# Designing a minibinder against a DUF1854 domain-containing protein

The starting design is a 63-residue minibinder of four helices, lying against a DUF1854 domain-containing protein from Eubacteriales (the target sequence may represent a single domain).

Starting design: MTEEQKEDLIEYVAQRLHRENPDVPLETIRRRLRALVGEARNDQIALDVLRLTLRFPEAVFRR

Target: MSENVTIDMFEKEAEEMTAMHIISKDDKFESTEGGFVNLTYNGKKYEKVNVVRLFPFTDANKYISIRANDDKAKEIGIIKDLDEMPDSTKKILTKQLDMNYFTPVIKKIYNIKEDYGYAYFSVLTDKGECEFAINMASNAVTKLSDNRLIIMDLDENRFEIRDVNALTMKEKRKLDLFL

Folding the sequences together gives this model.
């Protein structure tokens, strides 16, 4: 019997999302002293909401998902375009998103050392020098376009190469071993 | 979720979007969905992205 249970589950959850709420400019976001974000939506206060990008690299300011911080972690609503929100909301949410989606930009690759299925990067970024490791057997490197890469380390930290052609030929050759 | 299951969902969503937007070639929709799913950090976000495109098809067609 050819049945795709995955599609049936997907449809059920998509139907539940048909009542998905759009968060408007009139809904109030507040920051707390601990760096958390509260939302007042439809007369209810949601504390310590989770702020999620659905398109973190290609459309970072659109379709921002706001989720409850409870056992169910259900989506409260979607901000369709952060740039259309009030300046106070933009500041609060951008600060949260910058912390959650911290992505140093690699400027130079000093060394890449391969050891037993892991690659150890030593790099200069716009946030300083750092070292990280990737699992070569995983999807650690994502091509966002022909020249733009995102690299995810073992701790799920992300690093961006905005243009591989801005690297030296030696750096590109080191990087090609992992593409 | 397996890569095969992910591809099945991409194809399902692509066919649904194409039925409602027949002027956009189906392969264009497939490529766009694969790219959007590919930037997702994990499988749960990939599913949420696919569900979003059914609700807001313009998210697929802006590129």
């Amino acid at each position: 019997m050819s049945e795709n249970v995955t599609i049936d589950m997907f449809e059920k959850e998509a139907e539940e999302m048909t009542a998905m709420h759009i968060i408007s400019k009139d809904d109030k976001f507040e920051s707390t002293e601990g760096g958390f974000v509260n939302l007042t939506y439809n007369g209810k206060k949601y504390e310590k909401v989770n702020v999620v990008r659905l398109f973190p690299f290609t459309d970072a300011n659109k379709y921002i998902s706001i989720r409850a911080n409870d056992d169910k972690a259900k989506e409260i609503g979607i901000i369709k375009d952060l740039d259309e929100m009030p300046d106070s909301t933009k500041k609060i949410l951008t600060k949260q998103l910058d912390m959650n989606y911290f992505t140093p930009v690699i400027k130079k690759i000093y060394n890449i050392k391969e050891d037993y299925g892991y690659a150890y990067f030593s790099v200069l970024t716009d946030k300083g020098e750092c070292e990280f490791a990737i699992n070569m057997a995983s999807n650690a490197v994502t091509k966002l376009s022909d020249n733009r890469l995102i690299i995810m380390d073992l701790d799920e930290n992300r690093f961006e190469i905005r243009d591989v052609n801005a690297l030296t030929m030696k750096e590109k050759r080191k990087l090609d071993l992992f593409l | 979720m397996t890569e095969e299951q992910k591809e099945d969902l991409i194809e399902y969503v692509a066919q649904r979007l194409h039925r409602e937007n027949p002027d956009v070639p189906l392969e264009t929709i497939r490529r766009r969905l694969r790219a959007l799913v590919g930037e997702a950090r994990n499988d749960q976000i990939a599913l949420d992205v696919l569900r979003l495109t059914l609700r807001f098809p313009e998210a697929v067609f802006r590129r």

The binder's first helix lies along target T6, I7, F10 and E11, and its second meets the target loop from F55 to T58. The third runs across target F10, M17, M20, L54, F55 and Y63, and the loop after it reaches target I22 and K80. All structures and outcomes here are computed from models of the interface rather than measured.

Each trial makes one or more replacements in the template, the best design so far, and is compared with it.

## Trial 1

What does L52->S/F56->E/R63->E do to the starting design?

It is predicted to impair binding severely. In the template, binder L52 on the third helix touches target M20, F55 and Y63, while binder F56 in the next loop rests against target I22, Y63 and K80. Binder R63 only grazes the target. The variant cannot be placed reliably. Losing two hydrophobic side chains from a largely nonpolar surface is a plausible cause, though no replacement is isolated.

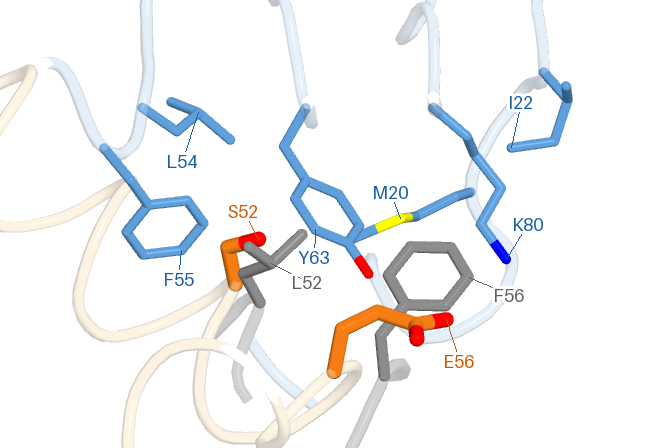
Binder L52->S and F56->E near target M20, I22, F55 and Y63, with old side chains gray, new ones orange and target residues blue. Here and below, any dashes link polar atoms that lie close in one sampled model; some don't hold up in repeat predictions, and the text doesn't count them.

## Trial 2

How does Q5->Y/R41->E/R51->P fare?

Predicted affinity decreases sharply. In the template, binder Q5 hydrogen-bonds to target T6, and binder R41 sits in a loop near the like charge of target R158. Binder R51 lies against target F10, A14 and M17 and forms a salt bridge with E13. No dependable pose emerges for the variant. Proline would remove that bridge and could distort the third helix, but the other replacements may share the blame.

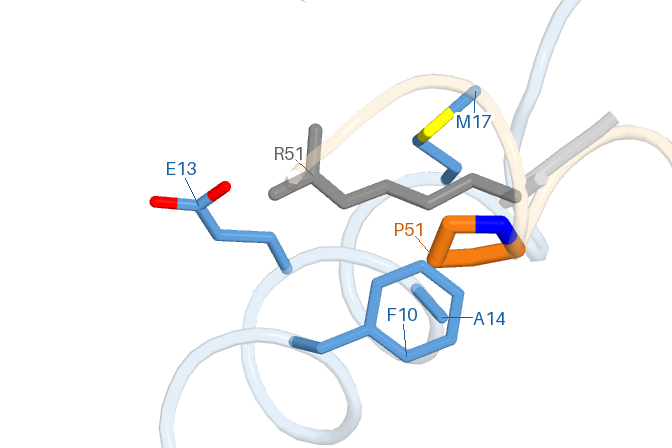
Binder R51->P, overlaid on the template's pose, beside target F10, E13, A14 and M17.

## Trial 3

What follows from Y12->F in the first helix?

It is predicted to be neutral, and the template is kept. Phenylalanine retains the contacts with target I7, F10 and E11 but lacks the hydroxyl that hydrogen-bonds to E11. That bond therefore seems to add little.

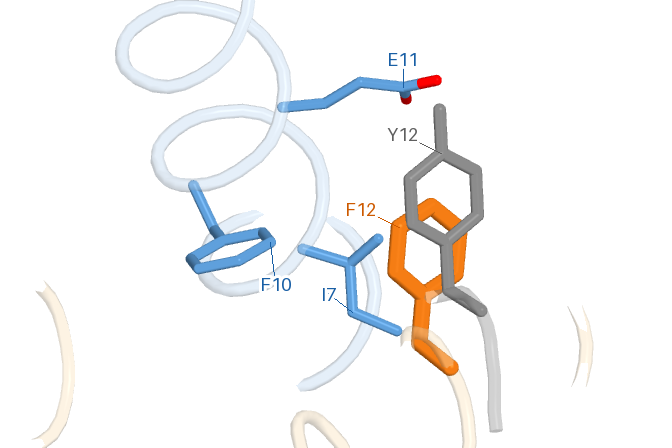
Binder Y12->F beside target I7, F10 and E11.

## Trial 4

What is the effect of R41->Q, in the loop after the second helix?

Predicted affinity is essentially unchanged, so the replacement is not carried forward. Glutamine removes the positive charge near target R158, and it touches and hydrogen-bonds to target Y101. Elsewhere, binder R51 loses contact with target A14. The local changes look attractive, but they appear either too small to matter or offset.

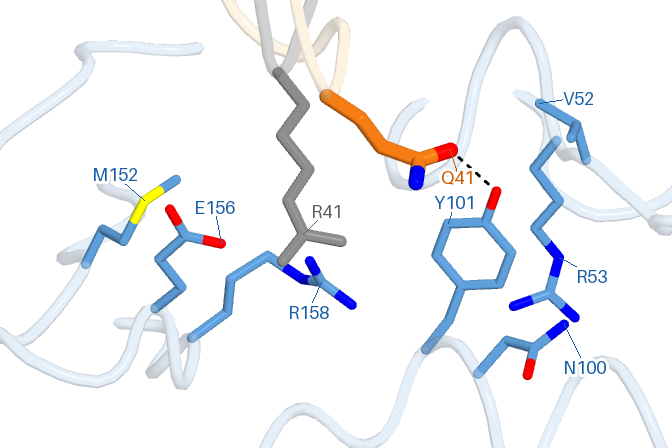
Binder R41->Q near target N100, Y101 and R158.

## Trial 5

How does Y12->F/D48->G compare with the template?

The pair is predicted to be deleterious, and its placement is uncertain. In the template, binder D48 on the third helix forms a salt bridge with target R67. Since Y12->F alone is neutral on this template, suspicion falls on glycine, which cannot make that bridge and tends to destabilize helices.

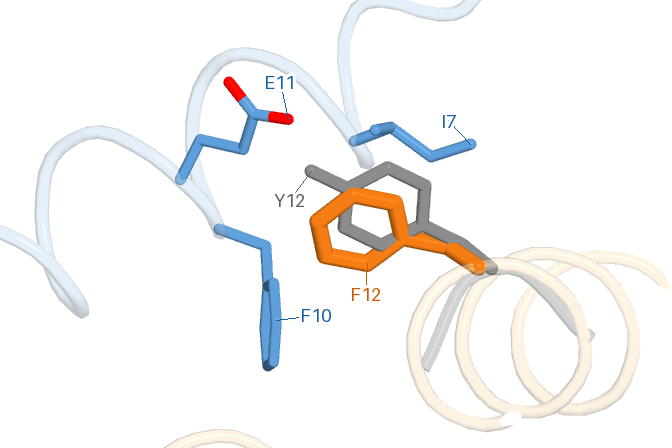
Binder Y12->F, overlaid on the template's pose, with target I7, F10 and E11.

## Trial 6

What happens with L36->F/F61->L?

Predicted affinity increases greatly, and this variant becomes the template. Binder position 36, on the second helix, touches target F55 as either leucine or phenylalanine. Position 61, on the fourth helix, has no lasting target contact in either form, and binder A59 loses its contact with target F55. An aromatic pair at 36 might help, or leucine at 61 might alter the binder's own packing. The contacts do not explain so large a gain, and neither replacement can be credited alone.

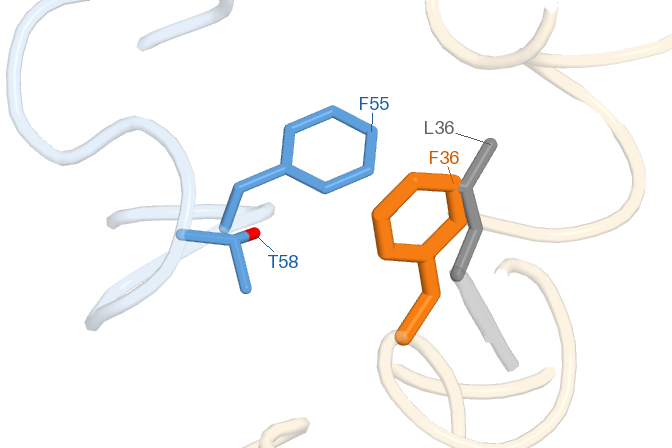
Binder L36->F beside target F55 and T58.

## Trial 7

What does Y12->T/R41->Y do to the new template?

It is predicted to be very harmful. In this template, binder Y12 touches target F10 and hydrogen-bonds to E11, while binder R41 leans on target Y101 and hydrogen-bonds to the backbone of N100. The variant has no trustworthy pose. Threonine offers less surface than an aromatic ring and suits helices less well, but the loss could arise at either position.

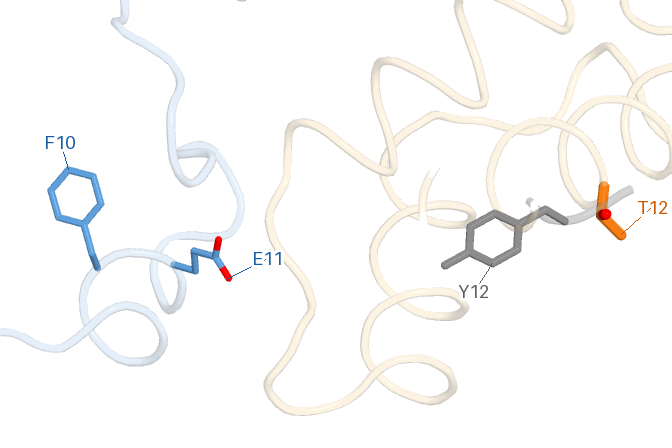
Binder Y12->T beside target F10 and E11.

## Trial 8

What does R41->Y do alone?

It is predicted to impair binding severely, leaving no reliable pose. Tyrosine alone is thus enough for a large loss on this template, and the previous trial says little about threonine. Perhaps this version of the binder cannot seat the ring well enough to replace arginine's contacts with target N100 and Y101.

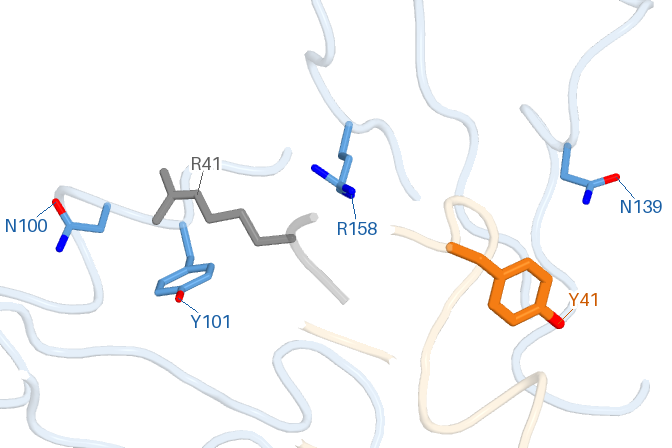
Binder R41->Y, overlaid on the template's pose, near target N100, Y101, N139 and R158.

## Trial 9

How does the template respond to E39->Q/L52->V?

Predicted affinity decreases steeply. Binder E39, on the second helix, hydrogen-bonds to the backbone of target F57 and T58 and to the T58 side chain. Glutamine keeps much of this but loses the bond to the T58 backbone. Valine at 52 still touches target F55 and Y63 but trades M20 for L54.

Other contacts rearrange too: binder R63 leaves target T58 and D59, while binder R62 pairs with D59 and nears the like charge of target K62. A carboxylate probably suits the loop's backbone amides better, and leucine reaches farther than valine, but the two effects cannot be separated.

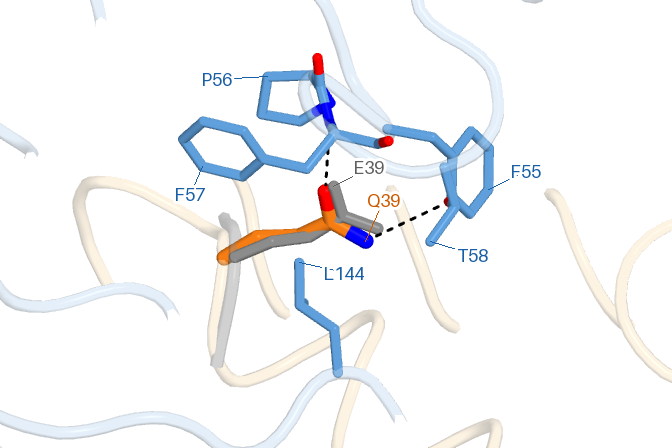
Binder E39->Q beside target F55, P56, F57 and T58.

## Trial 10

What comes of F56->L?

It is predicted to be strongly deleterious. Binder F56 sits among target M20, I22, Y63 and K80, whereas the leucine variant cannot be positioned with confidence. Because leucine is also hydrophobic, the site seems to need the size and flat shape of the phenyl ring.

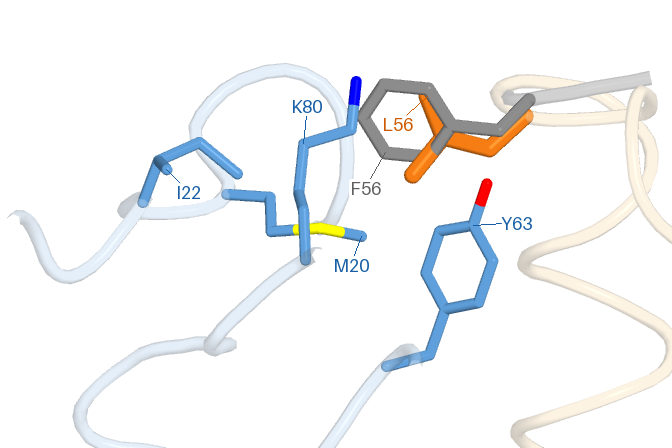
Binder F56->L, overlaid on the template's pose, among target M20, I22, Y63 and K80.

## Trial 11

How does A40->Y/R51->Y turn out?

This pair is predicted to impair binding greatly, and no clear pose results. In the template, the backbone of binder loop residue A40 hydrogen-bonds to target R158, and binder R51 bridges to target E13. Tyrosine at 51 cannot supply that charge, and tyrosine at 40 may crowd the loop. Either could account for the loss.

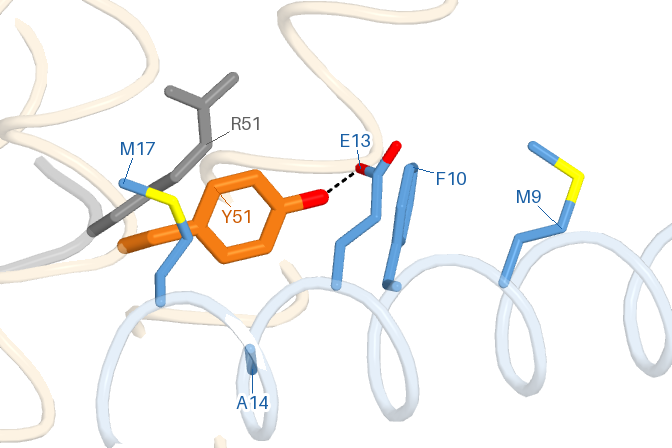
Binder R51->Y near target F10, E13, A14 and M17.

## Trial 12

What is the effect of the adjacent replacements R55->F/F56->K?

They are predicted to be very harmful. In the template, binder R55 ends the third helix against target M20, which binder F56 also touches. The variant's placement is unresolved. Lysine would remove the ring and bring a positive charge toward nonpolar residues and target K80. That is a likely cause, although R55->F may contribute.

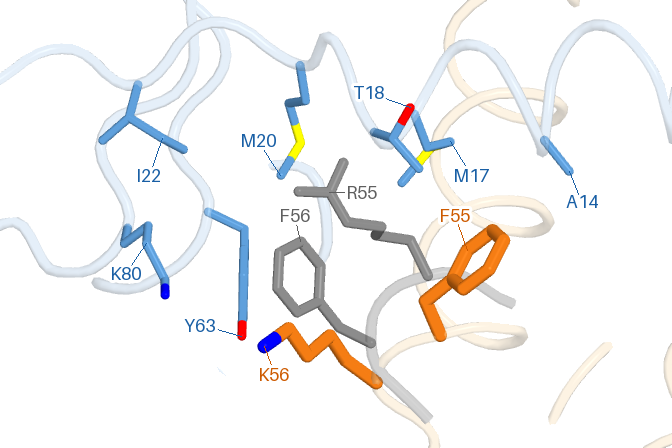
Binder R55->F and F56->K near target M17, M20, I22, Y63 and K80.

## Trial 13

What does Y12->F do now that the template carries L36->F/F61->L?

It is predicted to be beneficial and joins the template. Here binder Y12 touches target F10 and E11, hydrogen-bonding to the latter. Phenylalanine gives up the bond but also reaches target I7. In trial 3 tyrosine already touches I7, which may explain why the same replacement is neutral there.

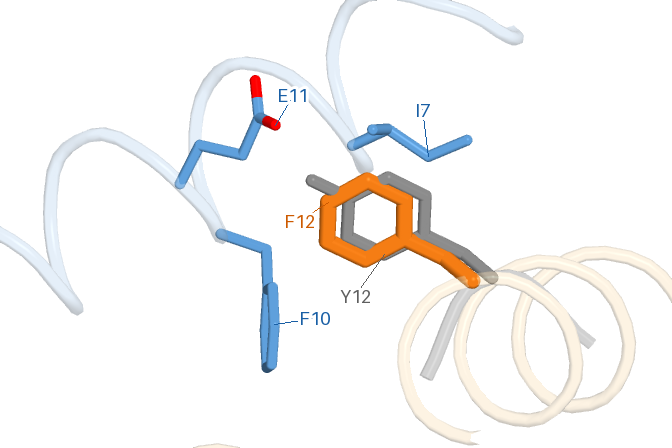
Binder Y12->F with target I7, F10 and E11.

## Trial 14

How does R31->E/F56->W fare?

Predicted affinity decreases greatly. Binder position 31, on the second helix, makes no persistent target contact before or after. Tryptophan at 56 keeps target I22, Y63 and K80 but loses M20, and the binder shifts on the target. The larger ring may fit poorly, though an indirect effect of reversing the charge at 31 cannot be excluded.

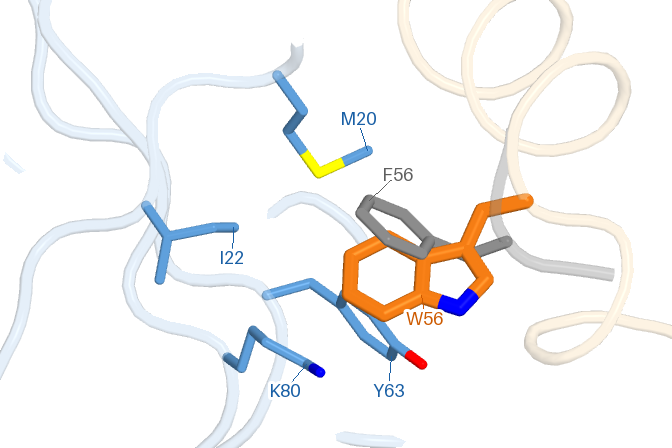
Binder F56->W among target M20, I22, Y63 and K80.

## Trial 15

What results from L9->A/F56->W?

The combination is predicted to be highly deleterious, with no dependable pose. In the template, binder L9 on the first helix touches target T6, I7 and F10, and alanine removes most of that side chain. Tryptophan at 56 is common to this loss and the previous one, making it the likelier cause, although it is not tested alone.

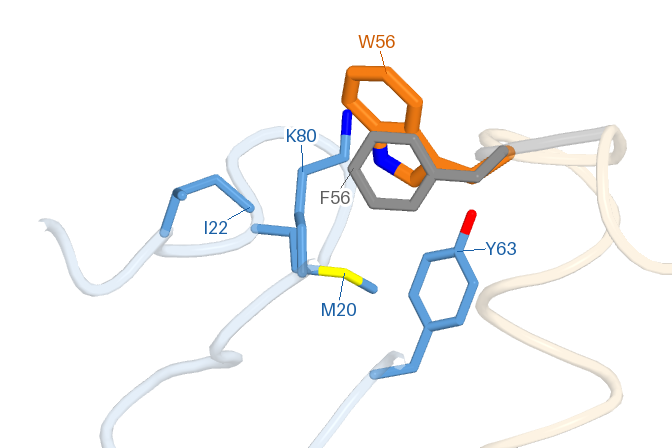
Binder F56->W, overlaid on the template's pose, with target M20, I22, Y63 and K80.

## Trial 16

What does R41->Y do on the template containing F12?

It is predicted to impair binding, though less drastically than in trial 8. This time the ring settles against target P56, F57, Y101 and R158. The like-charge pairing with R158 disappears, but so does arginine's hydrogen bond to the backbone of target N100. In this setting, the new packing apparently does not repay what is lost.

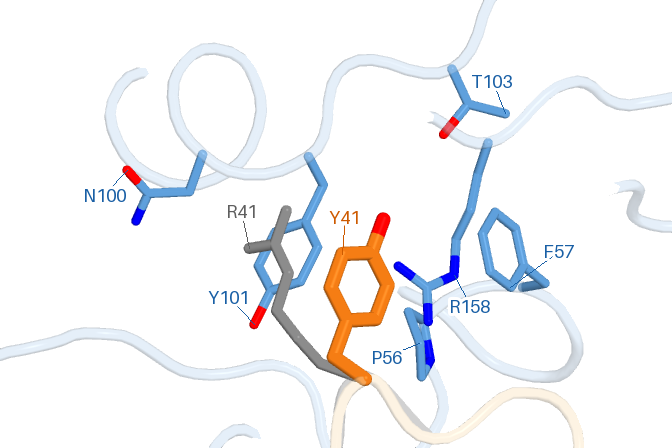
Binder R41->Y near target P56, F57, N100, Y101 and R158.

## Trial 17

What happens with L9->A/F36->A/R41->Y?

Together they are predicted to improve binding, and the variant becomes the template. Binder A9 no longer holds a steady target contact, while binder A36 still touches target F55. Binder Y41 again rests on target P56, F57, Y101 and R158, and now its backbone also hydrogen-bonds to R158. Binder G38 loses a backbone hydrogen bond to target T142, and binder R51 loses contact with target A14.

The smaller side chains may let the binder settle in a way that suits tyrosine. Neither alanine is tested alone, so the gain belongs to the combination.

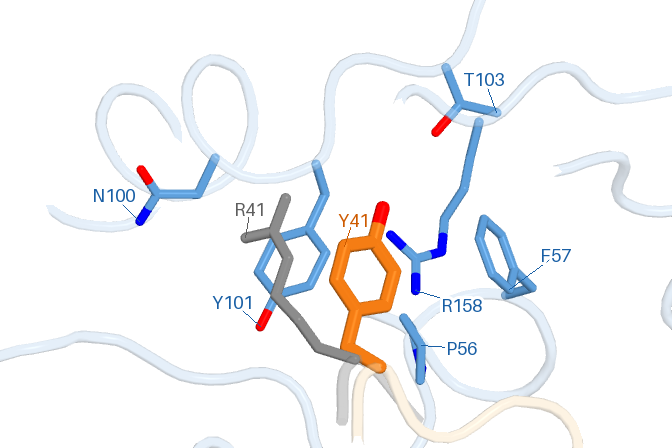
Binder R41->Y with target P56, F57, Y101, T103 and R158.

## The resulting design

The variant from trial 17 is the best overall, with predicted binding far better than that of the starting design. Relative to the start, it carries L9->A/Y12->F/L36->A/R41->Y/F61->L.

Final design: MTEEQKEDAIEFVAQRLHRENPDVPLETIRRRLRAAVGEAYNDQIALDVLRLTLRFPEAVLRR

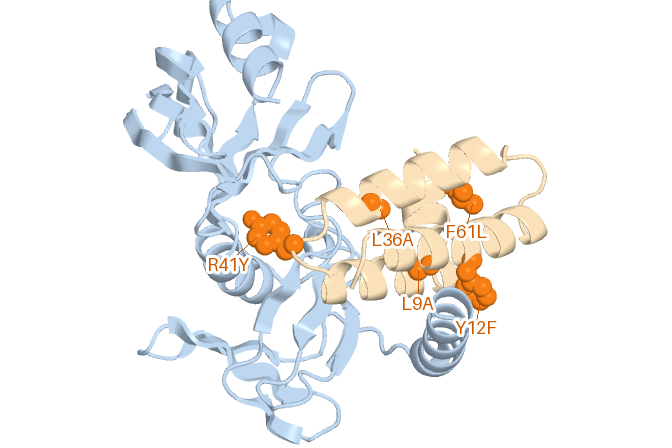
The final complex, with the target pale blue, the binder pale orange and side chains that differ from the start shown as orange spheres.

## What this target wants from a binder

The predictions favor hydrophobic coverage of target M20, I22, V52, L54, F55 and Y63, supplied mainly by binder I45, V49, L52, F56 and A59. The clearest preference is for phenylalanine at 56: leucine alone is predicted to be very harmful, as are combinations containing tryptophan, lysine or glutamate there. Leucine appears preferable to serine or valine at 52, though that evidence comes only from combined replacements.

Around this patch, the predictions favor glutamate at binder 39 to meet the backbone of target F57 and T58, and aspartate at binder 48 to pair with target R67. Variants that remove these charges, or put proline or tyrosine in place of binder R51, all fare worse, although each also carries other replacements.

Other preferences depend on context. Phenylalanine at binder 12 is predicted to be harmless at first and helpful after L36->F/F61->L. Binder position 36 touches target F55 with either a large or a small nonpolar side chain. Tyrosine at binder 41 can cover target P56, F57, Y101 and R158, but the predictions disfavor it as a lone replacement and favor it only alongside alanines at 9 and 36.